# Fitting a minibinder to FliW

The surface that the binder covered on FliW, a flagellar assembly factor from Oscillospiraceae, was a stretch of strands and loops, with aromatic and aliphatic side chains interspersed with charged ones. The binder was a 70-residue miniprotein with three helices. Every complex here was a model, and every binding outcome was a prediction drawn from it.

Target sequence: METLTRDFGTVTYQRKDVIEFVEPIYGFNEYKKFILLCDQEIGPQFAWLQSLEEPELCFILTNPDIVDPTYKENIPESACKVTGSNVCECWSMTAIPENFADATINLKSPILISQSSHKAAQVILDADYPVRCPIKKQAKEGTGKC

Starting binder: SFKLRKLAKKIEKKSEEAEDEVEKEILRDYYNTLLALFKLEEKSKSSSSKKKSFSIKDIVKELIDLIFDN

Backbone model:
Amino acid sequence: METLTRDFGTVTYQRKDVIEFVEPIYGFNEYKKFILLCDQEIGPQFAWLQSLEEPELCFILTNPDIVDPTYKENIPESACKVTGSNVCECWSMTAIPENFADATINLKSPILISQSSHKAAQVILDADYPVRCPIKKQAKEGTGKC
Amino acid sequence: SFKLRKLAKKIEKKSEEAEDEVEKEILRDYYNTLLALFKLEEKSKSSSSKKKSFSIKDIVKELIDLIFDN
């Protein structure tokens, strides 16, 4: 199967690679089918969530471990079960302003992808996580309490 | 591109019309990311240097360099 993408030209994918959102990305309810693209040069901490329904729609996802290594461990099992699964990949949506050093990730509303079914959901966590957590660490202590 | 700019205008309008604050913030963040791309594209065109057009991949690479600030 082939699709046009925003940043990778035309890519080939298999039906098993399709990620289907059972709870949509907020504001993007009409877009349910995606593929996850990675770039070898950039590495595994970032991924492109490319819509199969709109070639110009693509989200940049960041592994939240780079800002908070305990974050994934603290995701409640109930959040992952929204995908119908016990085991999920966890990604954070990335916002990039004009000054790249100010880039943030959304720790409040992660994207969870079932490892077995590739069903996905954006969920809102009850814990007091920031919507815009800086990727670049602040001076001292590093992480900066968001 | 014209198609990406058309999507950006649609997203901006959705963000202004959204009533849910989570929805509004996610739409706004996506729109602002697209604006940052457009401004970088414009800067590369106005330079007399032979810079290639910026891609999202180039932006992410610069972010990685900044995160591991040396």
């Amino acid at each position: 199967m082939e699709t046009l993408t925003r940043d990778f030209g035309t890519v080939t994918y298999q039906r098993k690679d399709v990620i289907e959102f059972v709870e949509p990305i907020y504001g993007f309810n009409e877009y349910k089918k995606f593929i996850l693209l990675c770039d070898q040069e950039i590495g595994p901490q970032f991924a492109w969530l490319q819509s199969l329904e709109e070639p110009e729609l693509c989200f940049i996802l960041t592994n939240p471990d780079i800002v908070d290594p305990t974050y994934k461990e603290n995701i409640p099992e109930s959040a992952c079960k929204v995908t119908g699964s016990n085991v999920c990949e966890c990604w954070s949506m990335t916002a990039i302003p004009e000054n790249f050093a100010d880039a943030t990730i959304n720790l409040k509303s992660p994207i969870l992808i079932s490892q077995s079914s590739h069903k996905a959901a954006q969920v809102i966590l009850d814990a007091d996580y920031p919507v815009r957590c800086p990727i670049k660490k602040q001076a001292k202590e590093g992480t900066g309490k968001c | 591109s014209f198609k990406l700019r058309k999507l950006a205008k649609k997203i901006e309008k959705k963000s202004e019309e959204a009533e849910d604050e989570v929805e509004k913030e996610i739409l706004r963040d996506y729109y602002n990311t697209l604006l940052a791309l457009f401004k970088l594209e414009e800067k590369s065109k106005s330079s007399s240097s032979k810079k290639k057009s910026f891609s999202i991949k180039d932006i992410v690479k610069e972010l990685i360099d900044l995160i591991f600030d040396n």

At the start, helix 1 of the binder lay against the target's F28, E56 and L57. Helix 2 ran from the target's Y26 loop past R132 to I96 and F100, and helix 3 covered the target's I42, F46, W48 and I60 and also reached F100. Each mutant carried one or two swaps and was compared with the baseline, the best design up to that point.

## 1. K39→R and L66→Q

The first mutant combined K39→R in helix 2 with L66→Q in helix 3, and predicted affinity stayed about the same, so the starting design remained the baseline. Arginine preserved the lysine's salt bridge to the target's E98. Glutamine stayed against the target's F100, gave up the leucine's contact with A101 and made a backbone hydrogen bond to K136, perhaps an even trade.

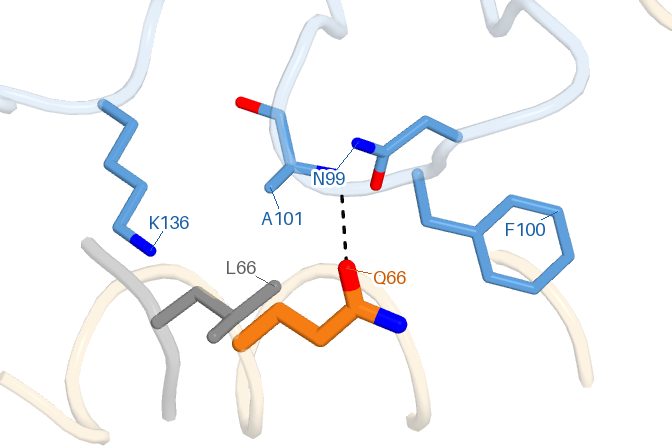
The binder's L66→Q beside the target's F100, A101 and K136, with the old side chain in gray, the new one in orange and target residues in blue. Dashes in these pictures mark polar contacts in a single prediction; the text goes by what most predictions agree on, which may be fewer bonds.

## 2. E25→I

With E25→I in helix 2, predicted affinity was higher, and this mutant became the baseline. The glutamate had formed a salt bridge with the target's R132, whereas isoleucine packed against both R132 and V131. An exposed salt bridge competes with water, so covering a valine and the hydrocarbon stem of an arginine may have been worth more.

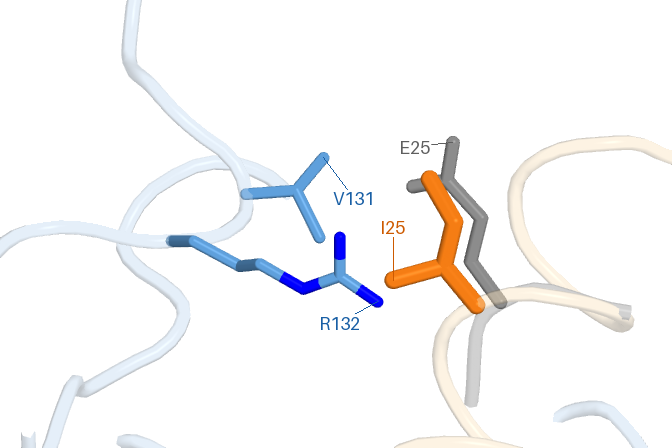
The binder's E25→I beside the target's V131 and R132.

## 3. I25→R and L27→I

Pairing I25→R with L27→I, both in helix 2, gave much lower predicted affinity. Arginine still reached the target's V131 and R132, but brought a positive charge close to that of R132. At binder position 27, leucine had touched the target's G27 and F28, and isoleucine reached only G27. Repulsion and poorer packing were both plausible causes.

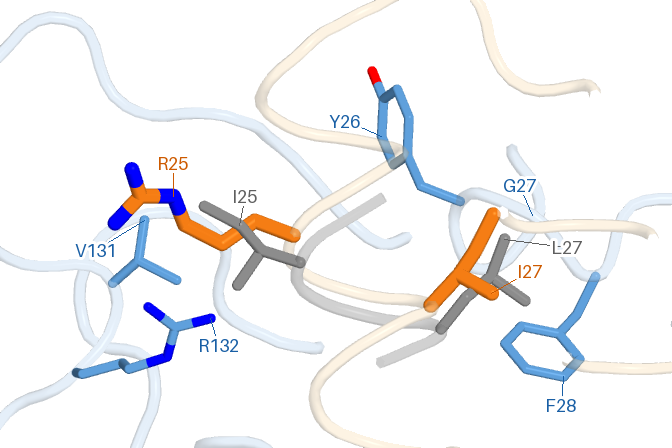
The binder's I25→R and L27→I with the target's G27, F28, V131 and R132.

## 4. Y30→Q

Predicted affinity was far lower after Y30→Q in helix 2. The tyrosine had rested on the target's F28, L57 and F59, with hydrogen bonds to R6 and the backbone of C58. Glutamine retained only F28 and bonded to the backbone of the target's Y26 instead. A flexible amide was probably a poor substitute for a broad ring among these hydrophobic residues.

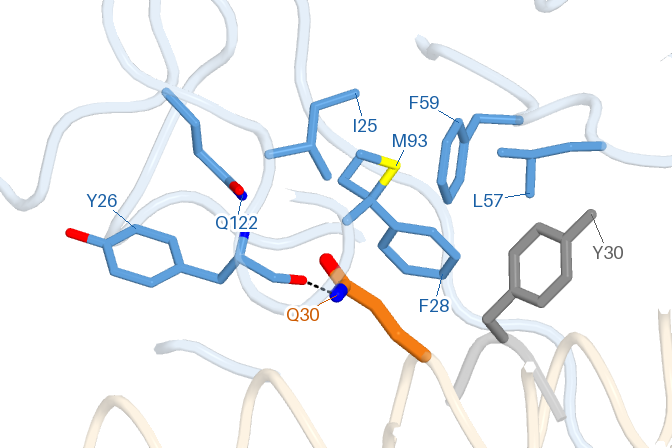
The binder's Y30→Q among the target's Y26, F28, L57 and F59.

## 5. I26→L and E62→Y

This mutant carried I26→L in helix 2 and E62→Y in helix 3, and its predicted affinity was lower. Isoleucine had touched the target's Y26 and M93, while leucine, which branches farther from the backbone, touched only Y26. The new tyrosine lay on the target's F100, as the glutamate had. Losing M93 may have mattered, though neither swap was tested alone.

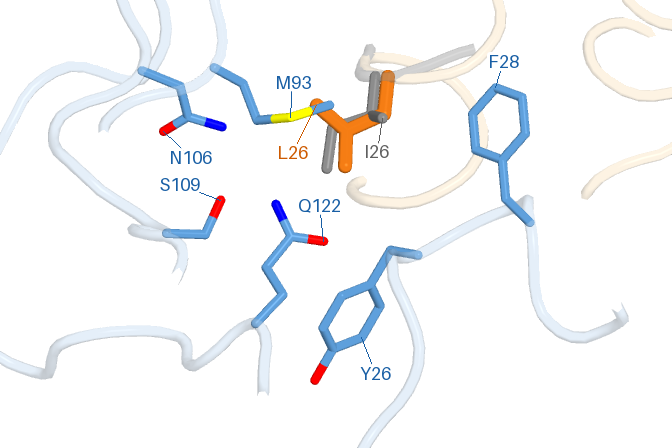
The binder's I26→L near the target's Y26, F28 and M93.

## 6. L66→E

L66→E in helix 3 lowered predicted affinity. Leucine had packed on the target's F100 and A101, but glutamate only grazed them and the nearby K136. Glutamine, similar in shape but neutral, had held on to F100 in the first mutant, which suggested that the charge was what suited this nonpolar spot poorly.

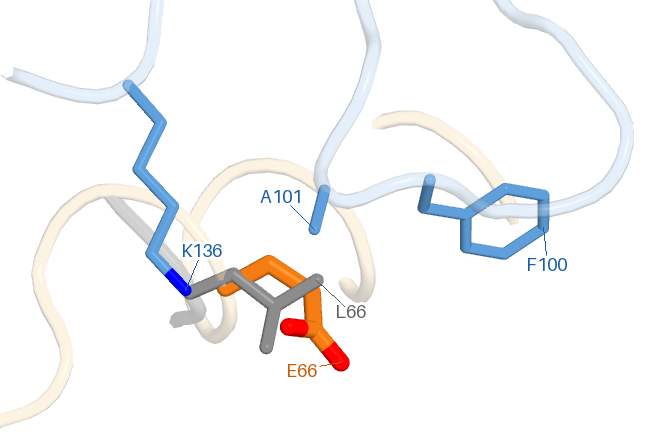
The binder's L66→E beside the target's F100, A101 and K136.

## 7. D29→E and L66→F

For D29→E in helix 2 together with L66→F in helix 3, predicted affinity was lower than the baseline's. Glutamate preserved the aspartate's contact with the target's A95 and its salt bridge to R132, and phenylalanine met the target's F100 and A101 just as leucine had. Elsewhere, the binder's I25 lost the target's V131 and the binder's I59 lost I96. The larger side chains may have disturbed nearby packing, but the contacts gave no firm explanation.

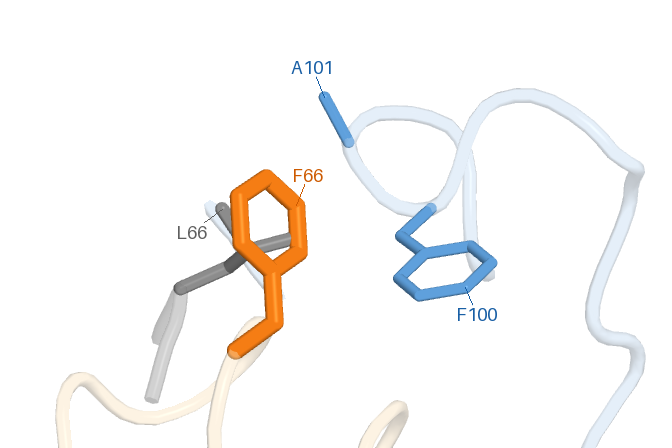
The binder's L66→F against the target's F100 and A101.

## 8. E23→Q and V60→W

Combining E23→Q in helix 2 with V60→W in helix 3 left predicted affinity much lower. Glutamine kept the glutamate's contacts with the target's Y26 and G27. Tryptophan met the valine's partners, the target's I42, F46, W48 and I60, and added I96, but the binder's K57 came away from W48. Crowding of a site already filled by valine seemed a likely reason, although the two swaps were not separated.

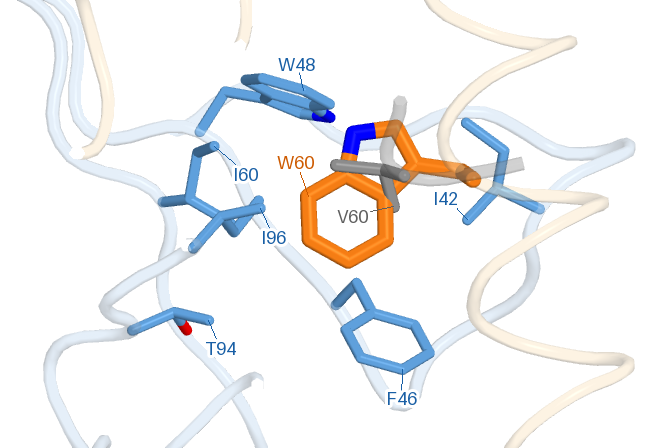
The binder's V60→W among the target's I42, F46, W48, I60 and I96.

## 9. I59→T and E62→M

Two swaps in helix 3, I59→T and E62→M, together lowered predicted affinity. Isoleucine had spanned the target's I96 and F100, and the smaller, more polar threonine reached only F100. Methionine simply took over the glutamate's contact with F100. Thinner hydrophobic cover over I96 could have accounted for the decline.

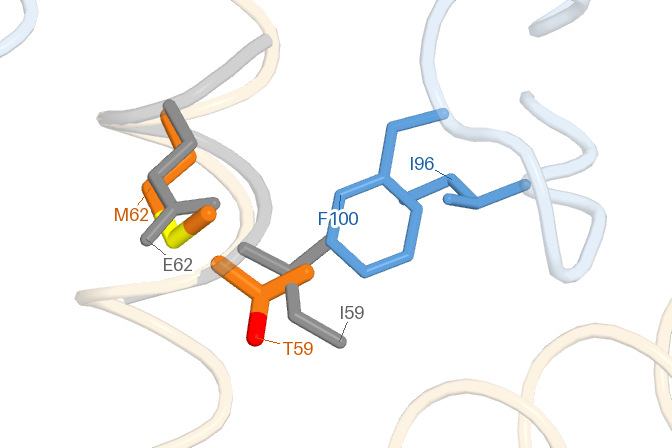
The binder's I59→T and E62→M beside the target's I96 and F100.

## 10. E23→R and I26→F

With E23→R and I26→F in helix 2, predicted affinity was far lower. Arginine stayed on the target's Y26 but exchanged the glutamate's contact with G27 for I124. Phenylalanine kept the isoleucine's partners, the target's Y26 and M93, and added the target's I25. Meanwhile the binder's L27 lost both G27 and F28, suggesting that the extra bulk had unseated the helix from this loop.

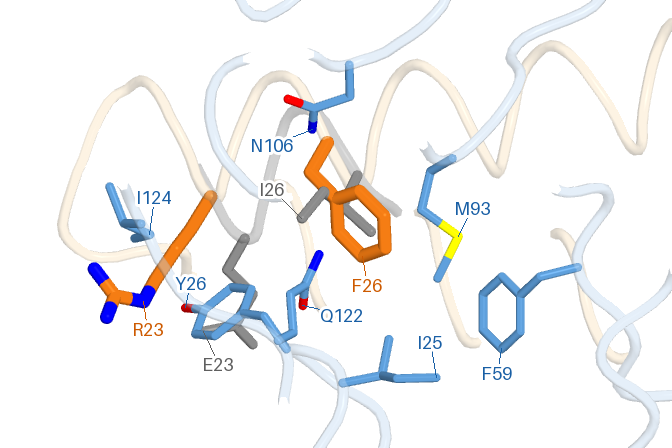
The binder's E23→R and I26→F near the target's I25, Y26, M93 and I124.

## 11. I56→V and I59→V

Predicted affinity was lower when helix 3 carried both I56→V and I59→V. Each swap removed a single carbon. The binder's residue 56 left the target's R6 and I60 and touched D7 instead, while residue 59 still met I96 and F100. The shorter side chains probably filled the interface less completely.

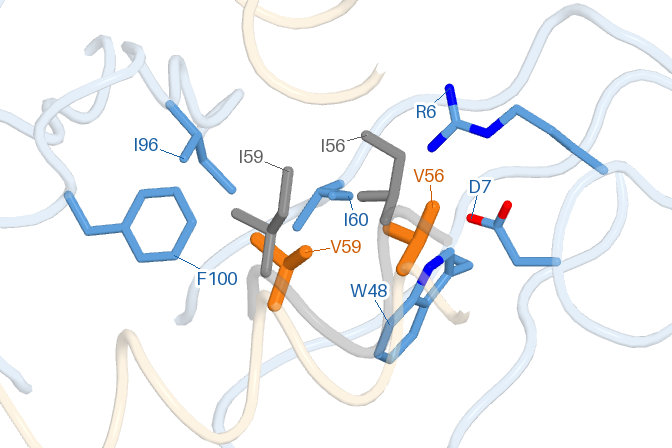
The binder's I56→V and I59→V with the target's R6, D7, I60, I96 and F100.

## 12. E23→F

On its own, E23→F in helix 2 gave much lower predicted affinity. Like arginine before it, phenylalanine touched the target's Y26 and I124 rather than Y26 and G27. The binder's V22 lost I124, and its I26 lost the target's M93. A large side chain here appeared to displace its neighbors, though that would not explain the earlier mutant with glutamine, where V60→W was also present.

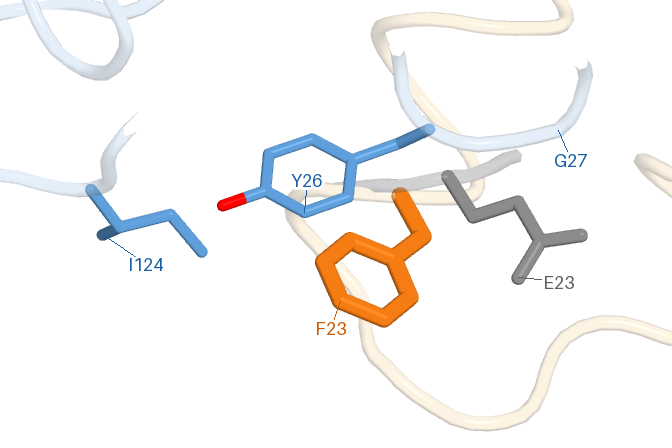
The binder's E23→F beside the target's Y26, G27 and I124.

## 13. I56→V

Tested alone, I56→V in helix 3 lowered predicted affinity. Valine kept the target's I60 this time, but again touched D7 in place of R6. This swap was therefore enough to incur a penalty without I59→V, probably because the isoleucine's extra carbon gave a closer fit.

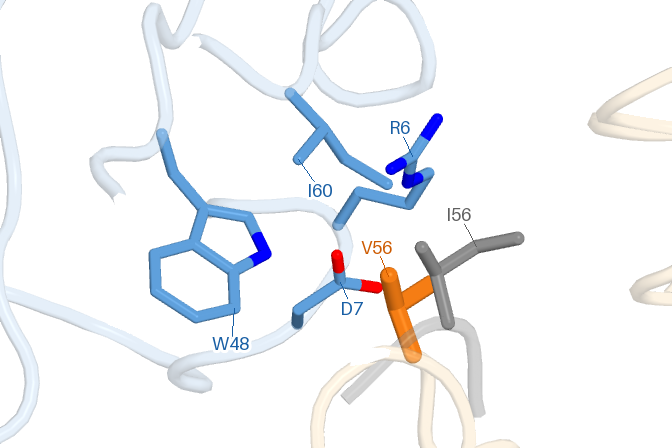
The binder's I56→V near the target's R6, D7, W48 and I60.

## 14. K57→N and L63→S

K57→N and L63→S, both in helix 3, left predicted affinity essentially unchanged, and the baseline stood. Asparagine kept the lysine's contacts with the target's F8 and W48, lost D7, and replaced the salt bridge to D39 with a hydrogen bond. Serine touched the target's F100 instead of the leucine's I96 and A103. Either binder position 63 needed little bulk, or the two swaps offset each other.

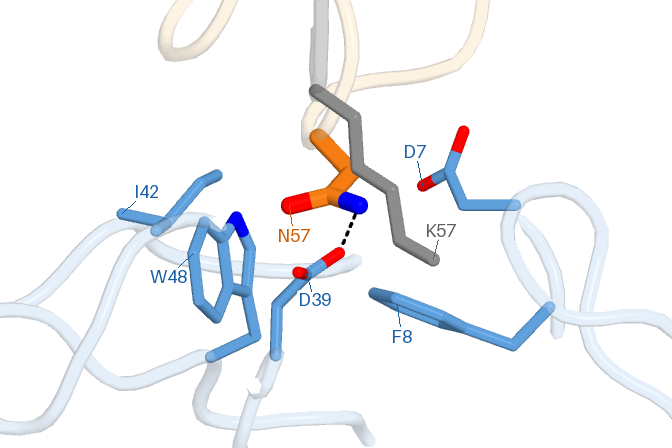
The binder's K57→N among the target's D7, F8, D39 and W48.

## 15. I25→L

Predicted affinity came out lower with I25→L in helix 2. Leucine kept the contact with the target's V131 but not the one with R132. Since the two side chains are equal in size and similarly hydrophobic, the preference for isoleucine probably reflected shape, with its branch lying closer to the backbone.

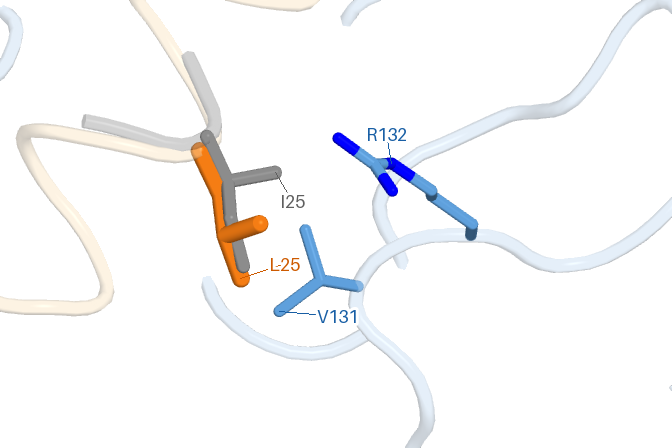
The binder's I25→L beside the target's V131 and R132.

## 16. Y30→I

The swap Y30→I in helix 2 made predicted affinity far lower. Isoleucine touched only the target's F28, giving up the tyrosine's packing on L57 and F59 and its hydrogen bonds to R6 and C58. As with glutamine at this position, the binder's K3 and L7 also lost the target's E56. Neither a polar nor a hydrophobic replacement had sufficed, suggesting that the site needed the tyrosine's reach, and perhaps its hydroxyl.

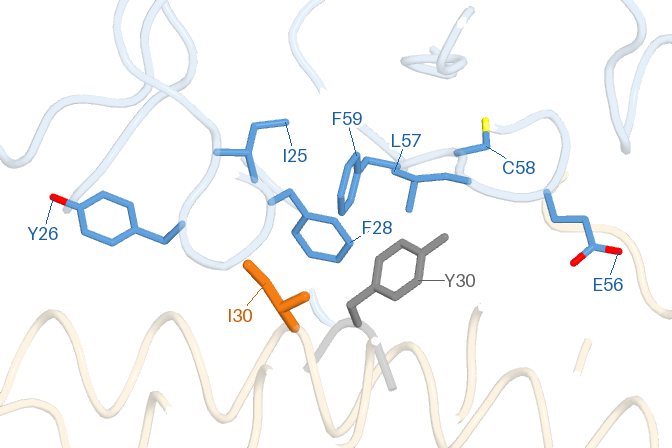
The binder's Y30→I among the target's F28, L57, C58 and F59.

## 17. F68→L

Near the end of helix 3, F68→L gave lower predicted affinity. Phenylalanine had only brushed the target's F46, and leucine made no lasting contact with the target. The binder's V60 also lost F46. The ring may have supported the helix indirectly, but such faint contacts did not explain the result well.

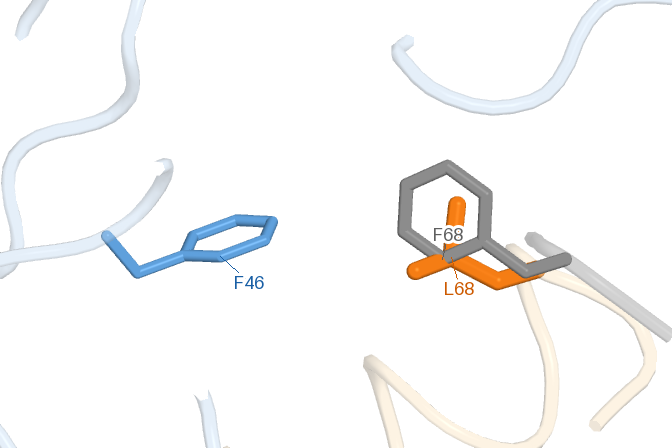
The binder's F68→L near the target's F46.

## 18. K57→R and I59→L

When K57→R and I59→L were combined in helix 3, predicted affinity was higher, and both swaps entered the baseline. Arginine kept the lysine's packing on the target's D7, F8 and W48 and its salt bridge with D39, and added a hydrogen bond to the backbone of D7. Leucine covered the target's I96 and F100, as isoleucine had. The new bond was a plausible contributor, but neither swap could be credited alone. The binder's Y30 and I56 both lost the target's R6, so those contacts were apparently dispensable.

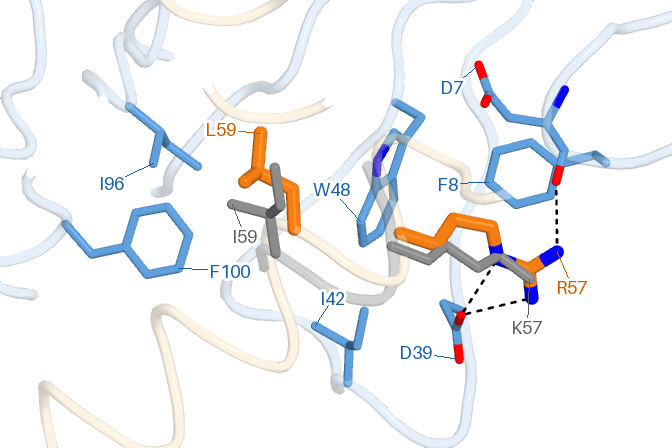
The binder's K57→R and I59→L with the target's D7, F8, D39, W48, I96 and F100.

## 19. K14→E and L63→A

With K14→E in helix 1 and L63→A in helix 3, predicted affinity was higher, and both swaps were kept. Glutamate gave up the lysine's hydrogen bond to the backbone of the target's G27 and its salt bridge with the target's E30, leaving like charges close together. Those changes offered no reason for a gain. Alanine lost the target's A103 but kept I96 and F100, and the binder's A36 moved from P97 onto those same two residues. A smaller side chain may have let this region settle closer, though the swap was never isolated.

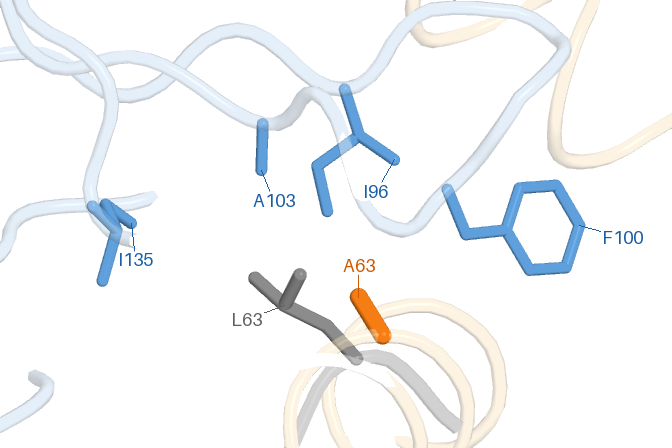
The binder's L63→A near the target's I96, F100 and A103.

## The best design and what the predictions favored

The best design overall carried K14→E, E25→I, K57→R, I59→L and L63→A. Its predicted affinity was much higher than that of the starting design, and its interface was modeled with confidence.

Final binder: SFKLRKLAKKIEKESEEAEDEVEKIILRDYYNTLLALFKLEEKSKSSSSKKKSFSIRDLVKEAIDLIFDN

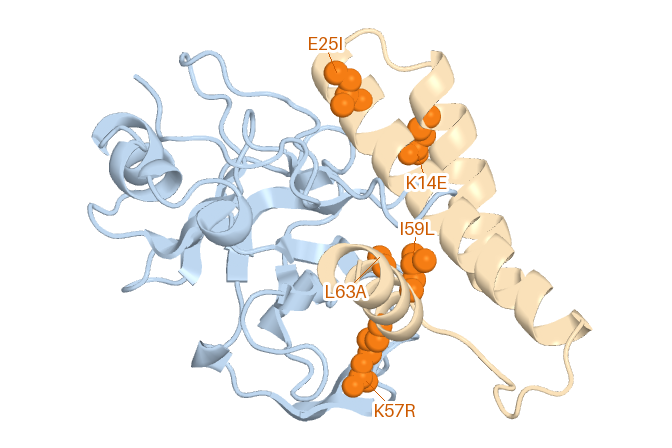
The whole final complex, with the target in pale blue, the binder in pale orange and the side chains that differ from the start as orange spheres.

On helix 2 of the binder, the predictions favored tyrosine at 30, lying across the target's F28, L57 and F59 and bonding to the backbone of C58. They favored isoleucine at 25, against the target's V131, over glutamate or leucine. The best design also retained the binder's E23, I26 and L27 along the target's Y26 loop, and its D29 paired with the target's R132.

On helix 3, they favored isoleucine at 56 and a compact valine at 60 for the target's patch around W48 and I60, with phenylalanine retained at 68. Arginine at 57, reaching the target's D7 and D39, and leucine at 59 and alanine at 63, facing I96 and F100, were supported only as parts of paired swaps.

The changes to avoid were shortening the binder's Y30 or I56, putting phenylalanine at 23, and placing a negative charge at 66. Paired swaps also cautioned against large rings at binder positions 26 and 60, and against a positive charge at 25, next to the target's R132. Overall, the predictions favored hydrophobic side chains of closely matched size and shape, with polar groups placed where the target offered them a partner.